A minibinder on the strands of an invasion associated locus B family protein

The surface covered by this 68-residue helical minibinder was made mostly of β-strands. On them the target, an invasion associated locus B family protein, presented patches of valine, leucine, isoleucine and phenylalanine interrupted by polar amide side chains, with acidic residues around the margin. All structures and binding effects described here were computed rather than measured, and they may be mistaken.

Target sequence: MTNCIKKSLFVTAGLAVMGLGLFLGNPSRVDAAVKEGQKFSDWVVNCTTDAEKRKVCFLSQAINSTNKDGKQQVLAVYQIGYLGSGKAKSLKMIQVVPADVSVAPGTSIISSQKLVAPGKYVTCTKDSCQAVAEISDKDLKDILSKDANPSVGIMNSAGQQVNFPLFTKGLEEGLKALK

Starting binder sequence: SSPVLERLAAEAKNGEQRETIRRAFERIKEGGDPAEVRRLIERAWQQGVSLKVFWFLKALHLAALLLL

Structure prediction before any mutation:
Amino acid sequence: MTNCIKKSLFVTAGLAVMGLGLFLGNPSRVDAAVKEGQKFSDWVVNCTTDAEKRKVCFLSQAINSTNKDGKQQVLAVYQIGYLGSGKAKSLKMIQVVPADVSVAPGTSIISSQKLVAPGKYVTCTKDSCQAVAEISDKDLKDILSKDANPSVGIMNSAGQQVNFPLFTKGLEEGLKALK
Amino acid sequence: SSPVLERLAAEAKNGEQRETIRRAFERIKEGGDPAEVRRLIERAWQQGVSLKVFWFLKALHLAALLLL
Repeated sequence: MTNCIKKSLFVTAGLAVMGLGLFLGNPSRVDAAVKEGQKFSDWVVNCTTDAEKRKVCFLSQAINSTNKDGKQQVLAVYQIGYLGSGKAKSLKMIQVVPADVSVAPGTSIISSQKLVAPGKYVTCTKDSCQAVAEISDKDLKDILSKDANPSVGIMNSAGQQVNFPLFTKGLEEGLKALK
Repeated sequence: SSPVLERLAAEAKNGEQRETIRRAFERIKEGGDPAEVRRLIERAWQQGVSLKVFWFLKALHLAALLLL
């Protein structure tokens, strides 16, 4: 610390001290905030790196149903986290849904029977469509509110609204841990 | 190794599928060439992976791309 000599004990020391040293921003705290594969109830952590090689994590959920033959069938997949680069980084949800959609309306998160966070399709292939929804602080509070019972709604190609569950148990805790 | 990868790979029906899932997952995490990653994900689908694994890999890839 000091040394050099110096600088501190004599004062000034920063104490800023914070130098870059960690001083205590202890490394385990960053890594231990979340780990790849960590579960927050219905959500599982995935981590990757951004363009600046920093670790970035987000939460994943798959929605399944059981058909009449007893087999599981995926209905939707969600990824939620602070995505985007630079100033475009914000809370977003990626939504993978069946391909049978009307593209122009996009998706919506429905909370307490109201459409809140709209999603825009970015890619459709014959098997699925992918949308991205921006989630404001207000939207997040609505989605997390008690008894909100949120879902992701699409308009199918026949013009009918189809809703997929959005399970929020563990979501608030998981999102706080991502920061 | 990633617990998420192990879970995806556990749904593979054979070693060929497991290897393709692993390559796709790892190339996504490494920030691999998007066209190469898309080909790996399509190859996994052509090899018969479940729709859940296929959609999960696609969603993971888009999330990773949004971070670049």

The binder's fourth helix supplied most of the starting interface. Its Trp55 lay in a hydrophobic patch around target Val77 and Val96, and its Lys58 formed a salt bridge with target Asp127. Binder Phe56, Ala59, Leu60 and Ala63 covered the region around target Asn46, Phe58 and Gln79, while binder Leu66 and Leu67 met target Leu83. The binder's N-terminus and second helix reached target Glu36. Every substitution below was in the binder, and each variant was compared with the current lead, initially the starting design.

Leu60Val, in the middle of the fourth helix, was predicted to be severely damaging. Leucine had rested against target Asn46 and Phe58, and with valine the binder could not be placed reliably. Valine is shorter, is less suited to a helix and has no polar group to make up for lost packing, any of which may have contributed.

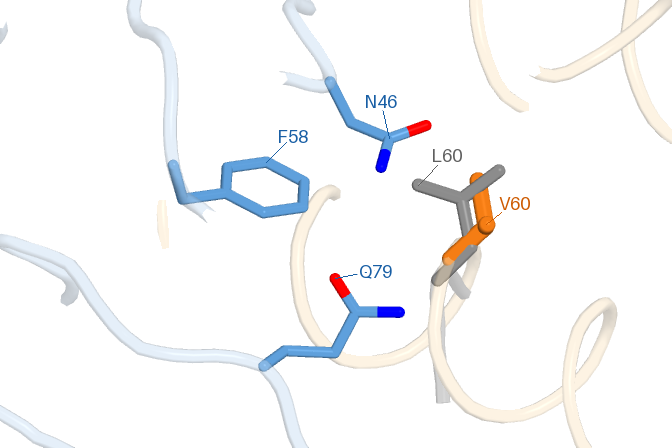
Leu60Val laid onto the earlier pose near target Asn46, Phe58 and Gln79, with the old side chain gray, the new one orange and target residues blue. Each close-up shows one of several predicted models, with close polar atoms joined by dashes; the text goes by what most predictions agree on, which may be fewer bonds.

Ile28Gln+Leu67His came out far behind in the prediction. Ile28, in the second helix, had only grazed target Thr48, whereas Leu67 had lain against target Asp50, Val56 and Leu83. The variant gave no dependable model of the complex. A polar ring beside those aliphatic residues was a plausible cause, but the two substitutions were not separated.

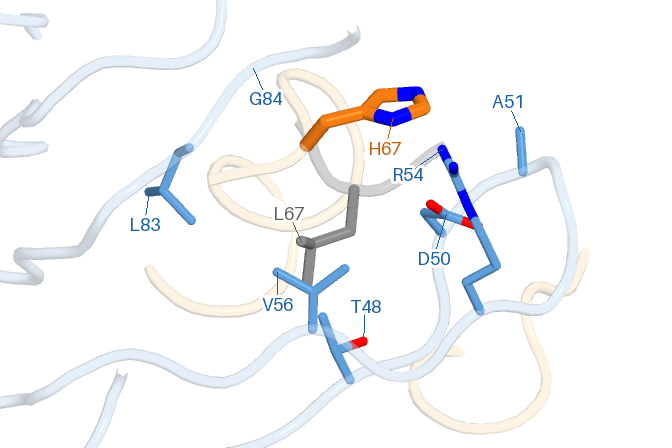
Leu67His with target Asp50, Ala51, Val56 and Leu83.

Phe56Ile+Ala63Tyr was greatly inferior by the score. Phe56 had contacted target Asn46 and Ser60, and Ala63 had set its methyl group against target Phe58. No convincing arrangement emerged for the variant. Tyrosine may have been too large for the alanine's space, although the β-branched isoleucine could also have disturbed the fit.

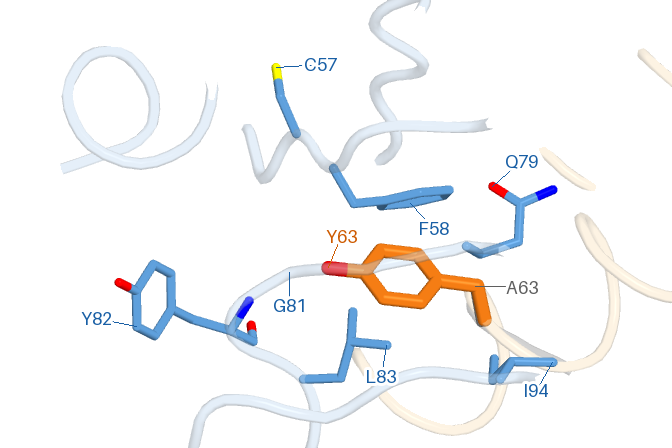
Ala63Tyr laid onto the earlier pose, with target Phe58, Gln79, Leu83 and Ile94.

Phe56Ala+Leu68Phe fell far behind in the prediction, and its position on the target was uncertain. Alanine removed the ring that had covered target Asn46 and Ser60. Phenylalanine enlarged the terminal residue, which had merely brushed target Thr49, Asp50, Ala51 and Ser85. Either the lost packing or the added hydrophobic bulk at a largely polar edge might have been responsible.

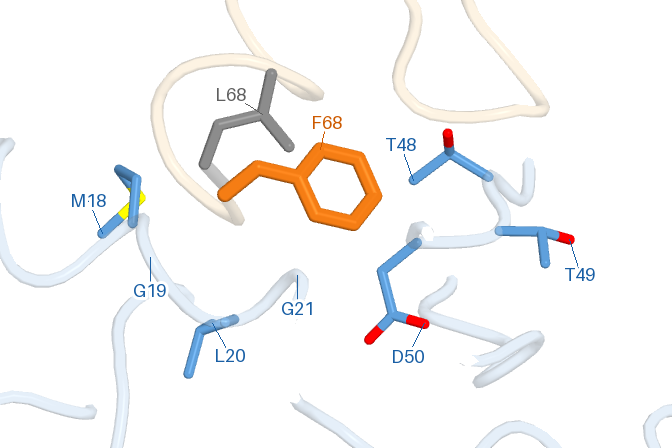
Leu68Phe with target Thr48, Thr49, Asp50 and the stretch from Met18 to Gly21.

Leu67Val+Leu68Arg was predicted to be advantageous and became the current lead. Val67 kept the contacts with target Asp50, Val56 and Leu83, but gave up a backbone hydrogen bond to target Ala51. Arg68 engaged the edge that leucine had hardly reached, lying against target Asp50 and hydrogen bonding to the backbone of Thr49 and Asp50. These bonds may have outweighed the nearby positive charge of target Lys53 and the loss of packing by binder Pro3 on target Glu36 and binder Lys29 on target Thr48. The gain, however, belonged to the pair.

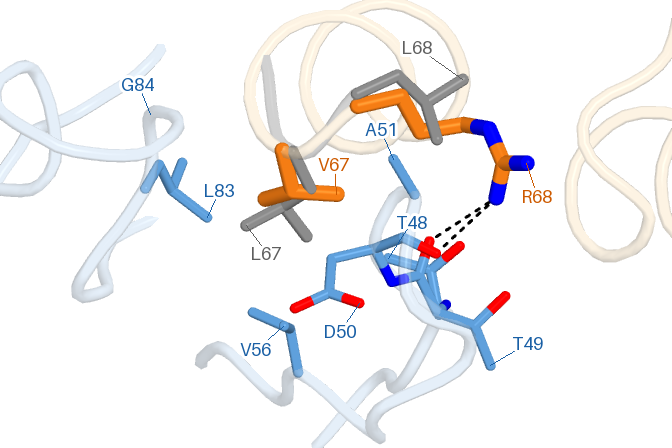
Leu67Val+Leu68Arg with target Thr49, Asp50, Ala51, Val56 and Leu83.

Leu62Glu was inferior to the new lead by the score. This fourth-helix leucine had spanned target Ile94, Val122 and Gln130, while glutamate reached only Ile94. The substitution probably cost both hydrophobic packing and the energy needed to strip water from a carboxylate.

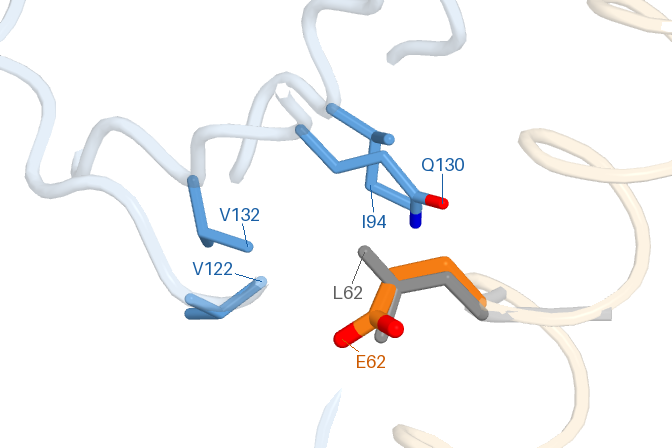
Leu62Glu with target Ile94, Val122, Gln130 and Val132.

Leu51Phe+Phe56His was predicted to be highly damaging. Leu51, early in the fourth helix, had touched target Val74, and Phe56 had lain over target Asn46 and Ser60. Without a trustworthy model of the new complex, the loss could not be assigned to the bulkier residue at 51, the more polar ring at 56 or their combination.

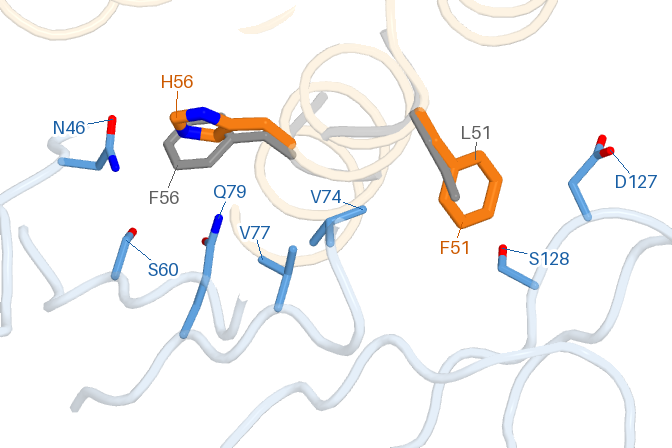
Leu51Phe+Phe56His laid onto the earlier pose, with target Asn46, Ser60, Val74 and Asp127.

Phe25His, in the second helix, came out far behind in the prediction. Both rings made only glancing contact with target Glu36, so the interface did not explain the result. The phenylalanine may instead have supported the binder's own fold.

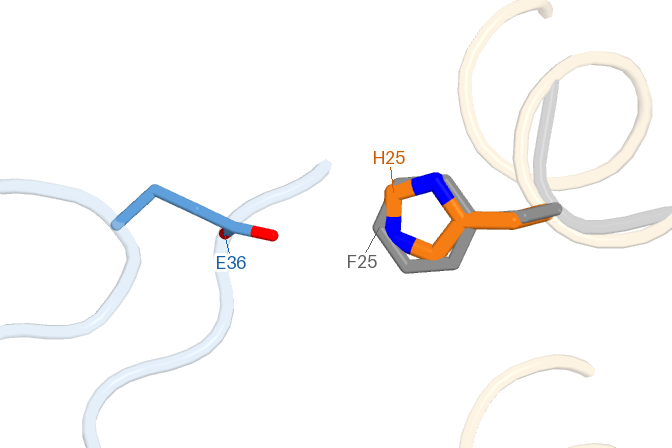
Phe25His with target Glu36.

Phe54Val was superior by the score and was carried forward. Phenylalanine had pressed against target Asp127 from the fourth helix, and the smaller valine scarcely reached it. Binder Trp45 now settled against that aspartate, and binder Trp55 recovered a hydrogen bond to it seen in the starting design. Contacts from binder Leu51 to target Val74 and binder Leu62 to target Gln130 were lost. Removing the ring apparently let the two tryptophans fit better around the target's loop.

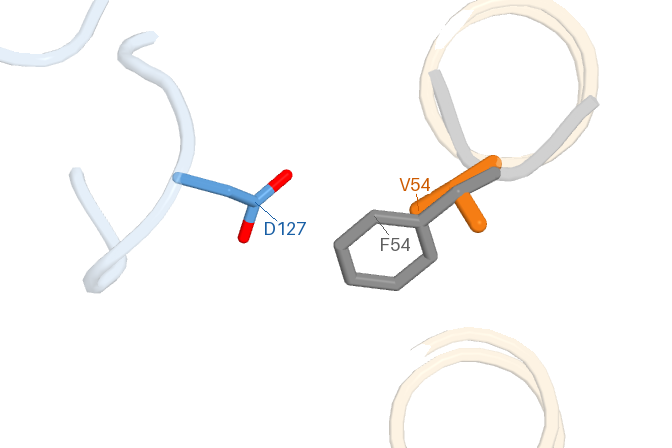
Phe54Val with target Asp127.

Trp45Phe+Ala64Leu came out behind in the prediction. In the third helix, tryptophan had covered target Lys126 and Asp127, but phenylalanine retained only Asp127. In the fourth, leucine made fuller contact with target Thr48 than alanine had. Reduced coverage of the loop may have outweighed that added packing, though neither substitution was examined alone.

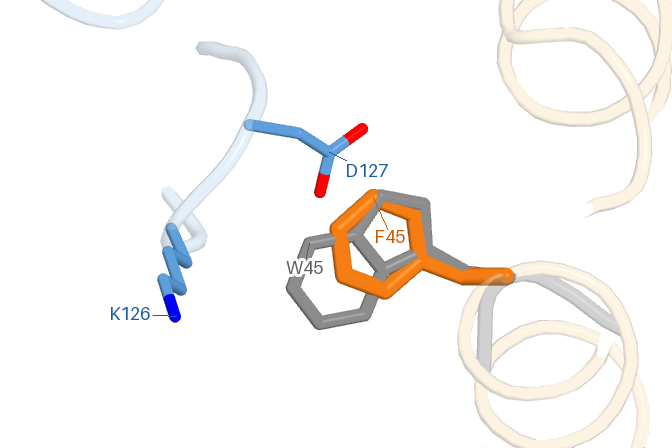
Trp45Phe with target Lys126 and Asp127.

Trp55Gln+Val67Leu was far inferior by the score. The indole had contacted target Val74 through Val77, Val96 through Pro98 and Ser128, besides hydrogen bonding to Asp127. Glutamine kept only Val96 and Ser128, and binder Lys52 parted from target Ala62. Leu67 restored the backbone bond to target Ala51, and some packing returned elsewhere. Uncovering the broad hydrophobic patch was therefore the likelier source of the loss.

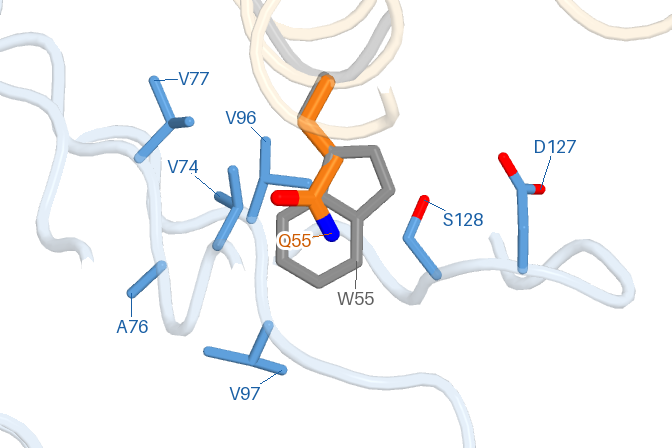
Trp55Gln with target Val74, Val77, Val96, Asp127 and Ser128.

Lys29Glu+Phe56His was predicted to be severely damaging and yielded no reliable bound structure. From the second helix, Lys29 had formed a salt bridge with target Glu36 and hydrogen bonds to target Asn46 and the backbone of Cys47. Phe56 had rested on target Ser60. Reversing the charge at 29 would set one carboxylate near another and remove a hydrogen bond donor, a reasonable explanation that this paired change could not confirm.

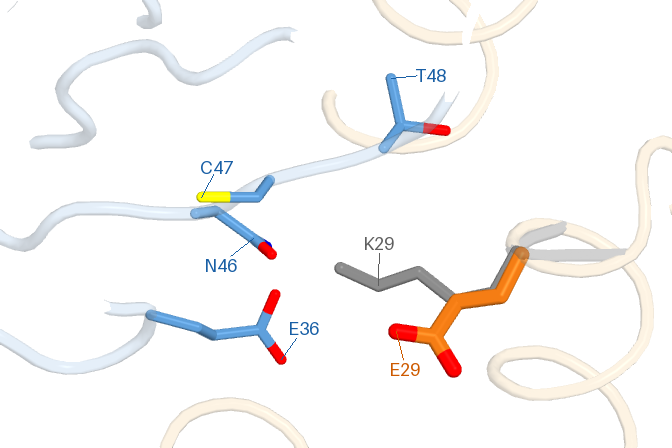
Lys29Glu laid onto the earlier pose, with target Glu36, Asn46, Cys47 and Thr48.

Ala63Glu finished far behind the current lead in the prediction. Alanine had fitted against target Phe58, whereas glutamate found no stable partner and the binder shifted. Binder Trp55 lost target Val77, binder Leu60 lost target Phe58, and binder Leu66 lost its backbone bond to target Gly84. The helix seemed to approach too closely here for a long, charged side chain, so that one substitution disturbed contacts on both sides of it.

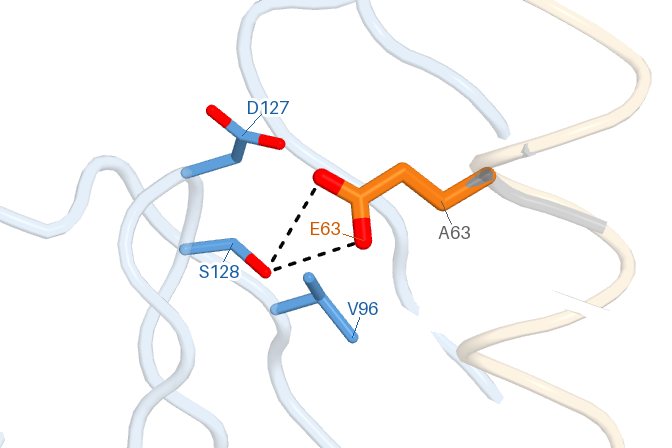
Ala63Glu, with the old binder laid onto the new pose and target Val96, Asp127 and Ser128 drawn.

Trp55Phe was predicted to be tolerated, coming out about level, and the current lead kept its tryptophan. Phenylalanine held target Leu75, Val77, Val96, Val97, Pro98 and Ser128. It gave up target Val74, Ala76 and the hydrogen bond to Asp127, while binder Leu66 lost touch with target Val132. Aromatic coverage of the patch thus appeared to matter more than the indole's hydrogen bond.

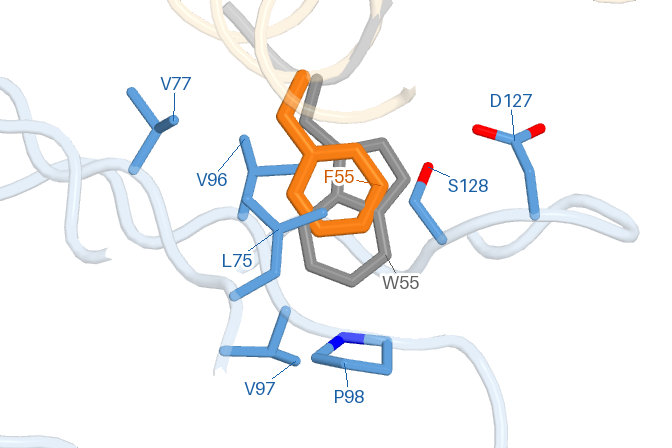
Trp55Phe with target Leu75, Val77, Val96, Pro98 and Asp127.

Leu51Tyr+Ala59Arg came out far behind in the prediction, with no credible placement on the target. Leu51 had only skimmed target Val74 and Asp127, and Ala59, two turns along the helix, had sat against target Gln79. Arginine may have crowded that close approach, although the larger ring at 51 could have shared the blame.

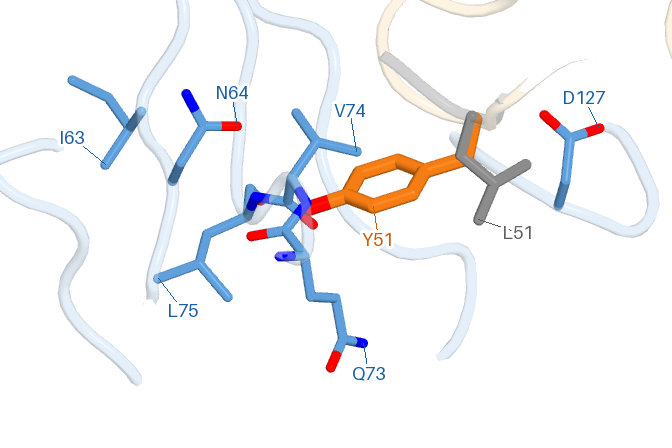
Leu51Tyr laid onto the earlier pose, with target Asn64, Val74, Leu75 and Asp127.

Leu66Met, near the end of the fourth helix, was greatly inferior by the score. Both side chains contacted target Leu83, Ile94 and Val132, but with methionine the backbone hydrogen bond to target Gly84 disappeared. Branched leucine may have held the main chain in position better than the more flexible methionine.

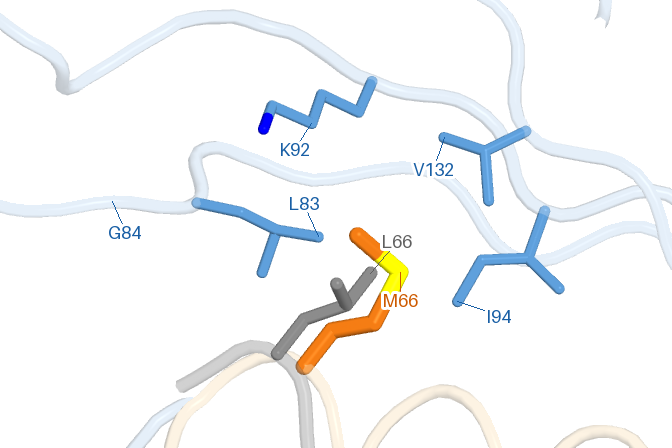
Leu66Met with target Leu83, Gly84, Ile94 and Val132.

Pro3Glu+Trp55Phe was predicted to be damaging. At the start of the first helix, proline had lain against target Gly37, which glutamate hardly reached. Phe55 again covered most of its patch without the bond to target Asp127, and binder Leu66 again lost target Val132. Binder Glu42 also came near the like charge of target Asp127. Because Trp55Phe alone had been tolerated, the decline probably arose from Pro3Glu or from the combination.

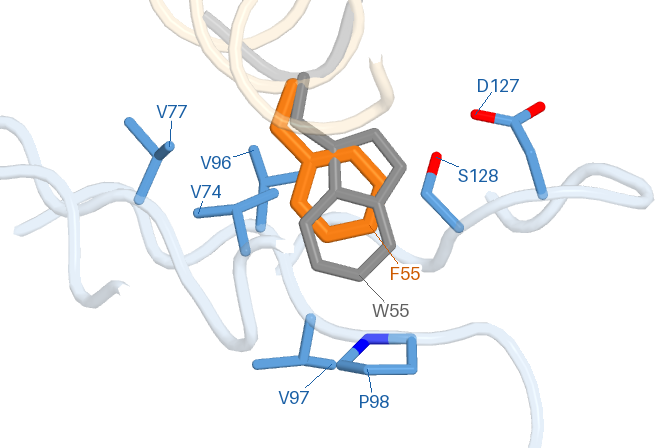
Trp55Phe with target Val74, Val77, Val96, Pro98 and Asp127.

Phe56His+Leu60Ser came out ahead in the prediction and became the current lead. Phe56 had covered target Ser60, and Leu60 had lain on target Asn46 and Phe58. In their place, binder His56 hydrogen bonded to target Asn46, and binder Ser60 bonded to target Gln79 through both side chain and backbone. Binder Lys29 gained a backbone hydrogen bond to target Thr49, while binder Leu66 lost target Val132. Polar partners for the two amides apparently repaid the lost packing. Phe56His had also been part of two greatly inferior variants, so its value may have depended on the neighboring serine.

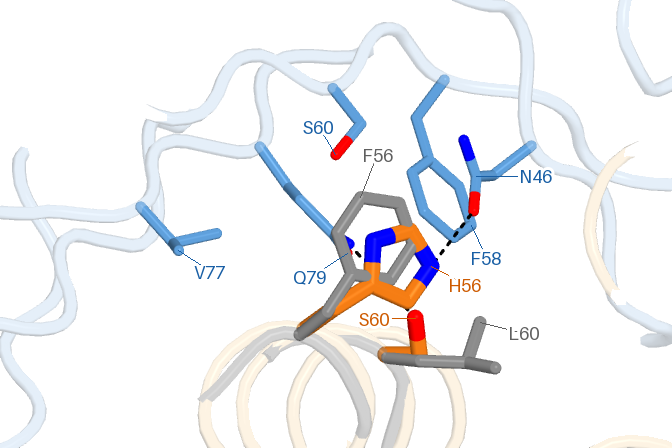
Phe56His+Leu60Ser with target Asn46, Phe58, Ser60, Val77 and Gln79.

The best design of the series carried Phe54Val+Phe56His+Leu60Ser+Leu67Val+Leu68Arg. It was far superior to the starting design by the score, and its interface was predicted with confidence.

Final binder sequence: SSPVLERLAAEAKNGEQRETIRRAFERIKEGGDPAEVRRLIERAWQQGVSLKVVWHLKASHLAALLVR

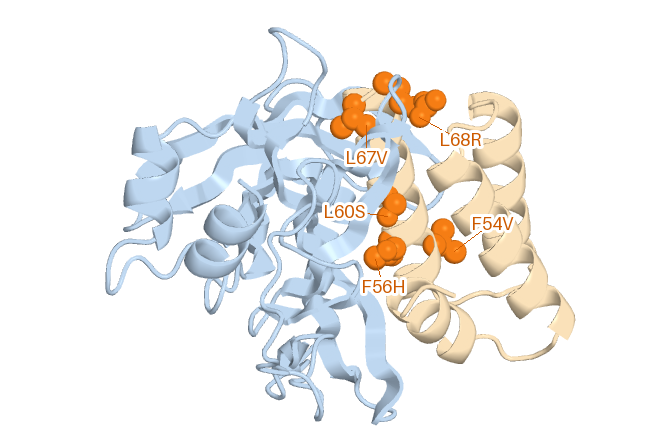
The whole final complex, with the target pale blue, the binder pale orange and the side chains that differed from the start as orange spheres.

The predictions favored a binder helix with hydrophobic anchors on either side of a polar center. The anchors were an aromatic ring at 55 over target Val77 and Val96, leucines at 62 and 66 around target Ile94, and an aliphatic residue at 67 against target Val56 and Leu83. Between them, the preferred arrangement paired histidine at 56 with serine at 60 to meet target Asn46 and Gln79, and kept alanines at the close approaches of 59 and 63. At the acidic margin, the best design set Lys29, Lys58 and Arg68 against target Glu36, Asp127 and Asp50, respectively, with a small residue at 54 and tryptophan at 45 beside the target's Asp127 loop. The predictions disfavored glutamate at binder positions 62 and 63, valine at 60, methionine at 66 and histidine at 25. Less certainly, since the evidence came from paired substitutions, they also argued against bulk at 51, 59 or 63, a polar side chain at 55 or 67, and negative charge at 3 or 29.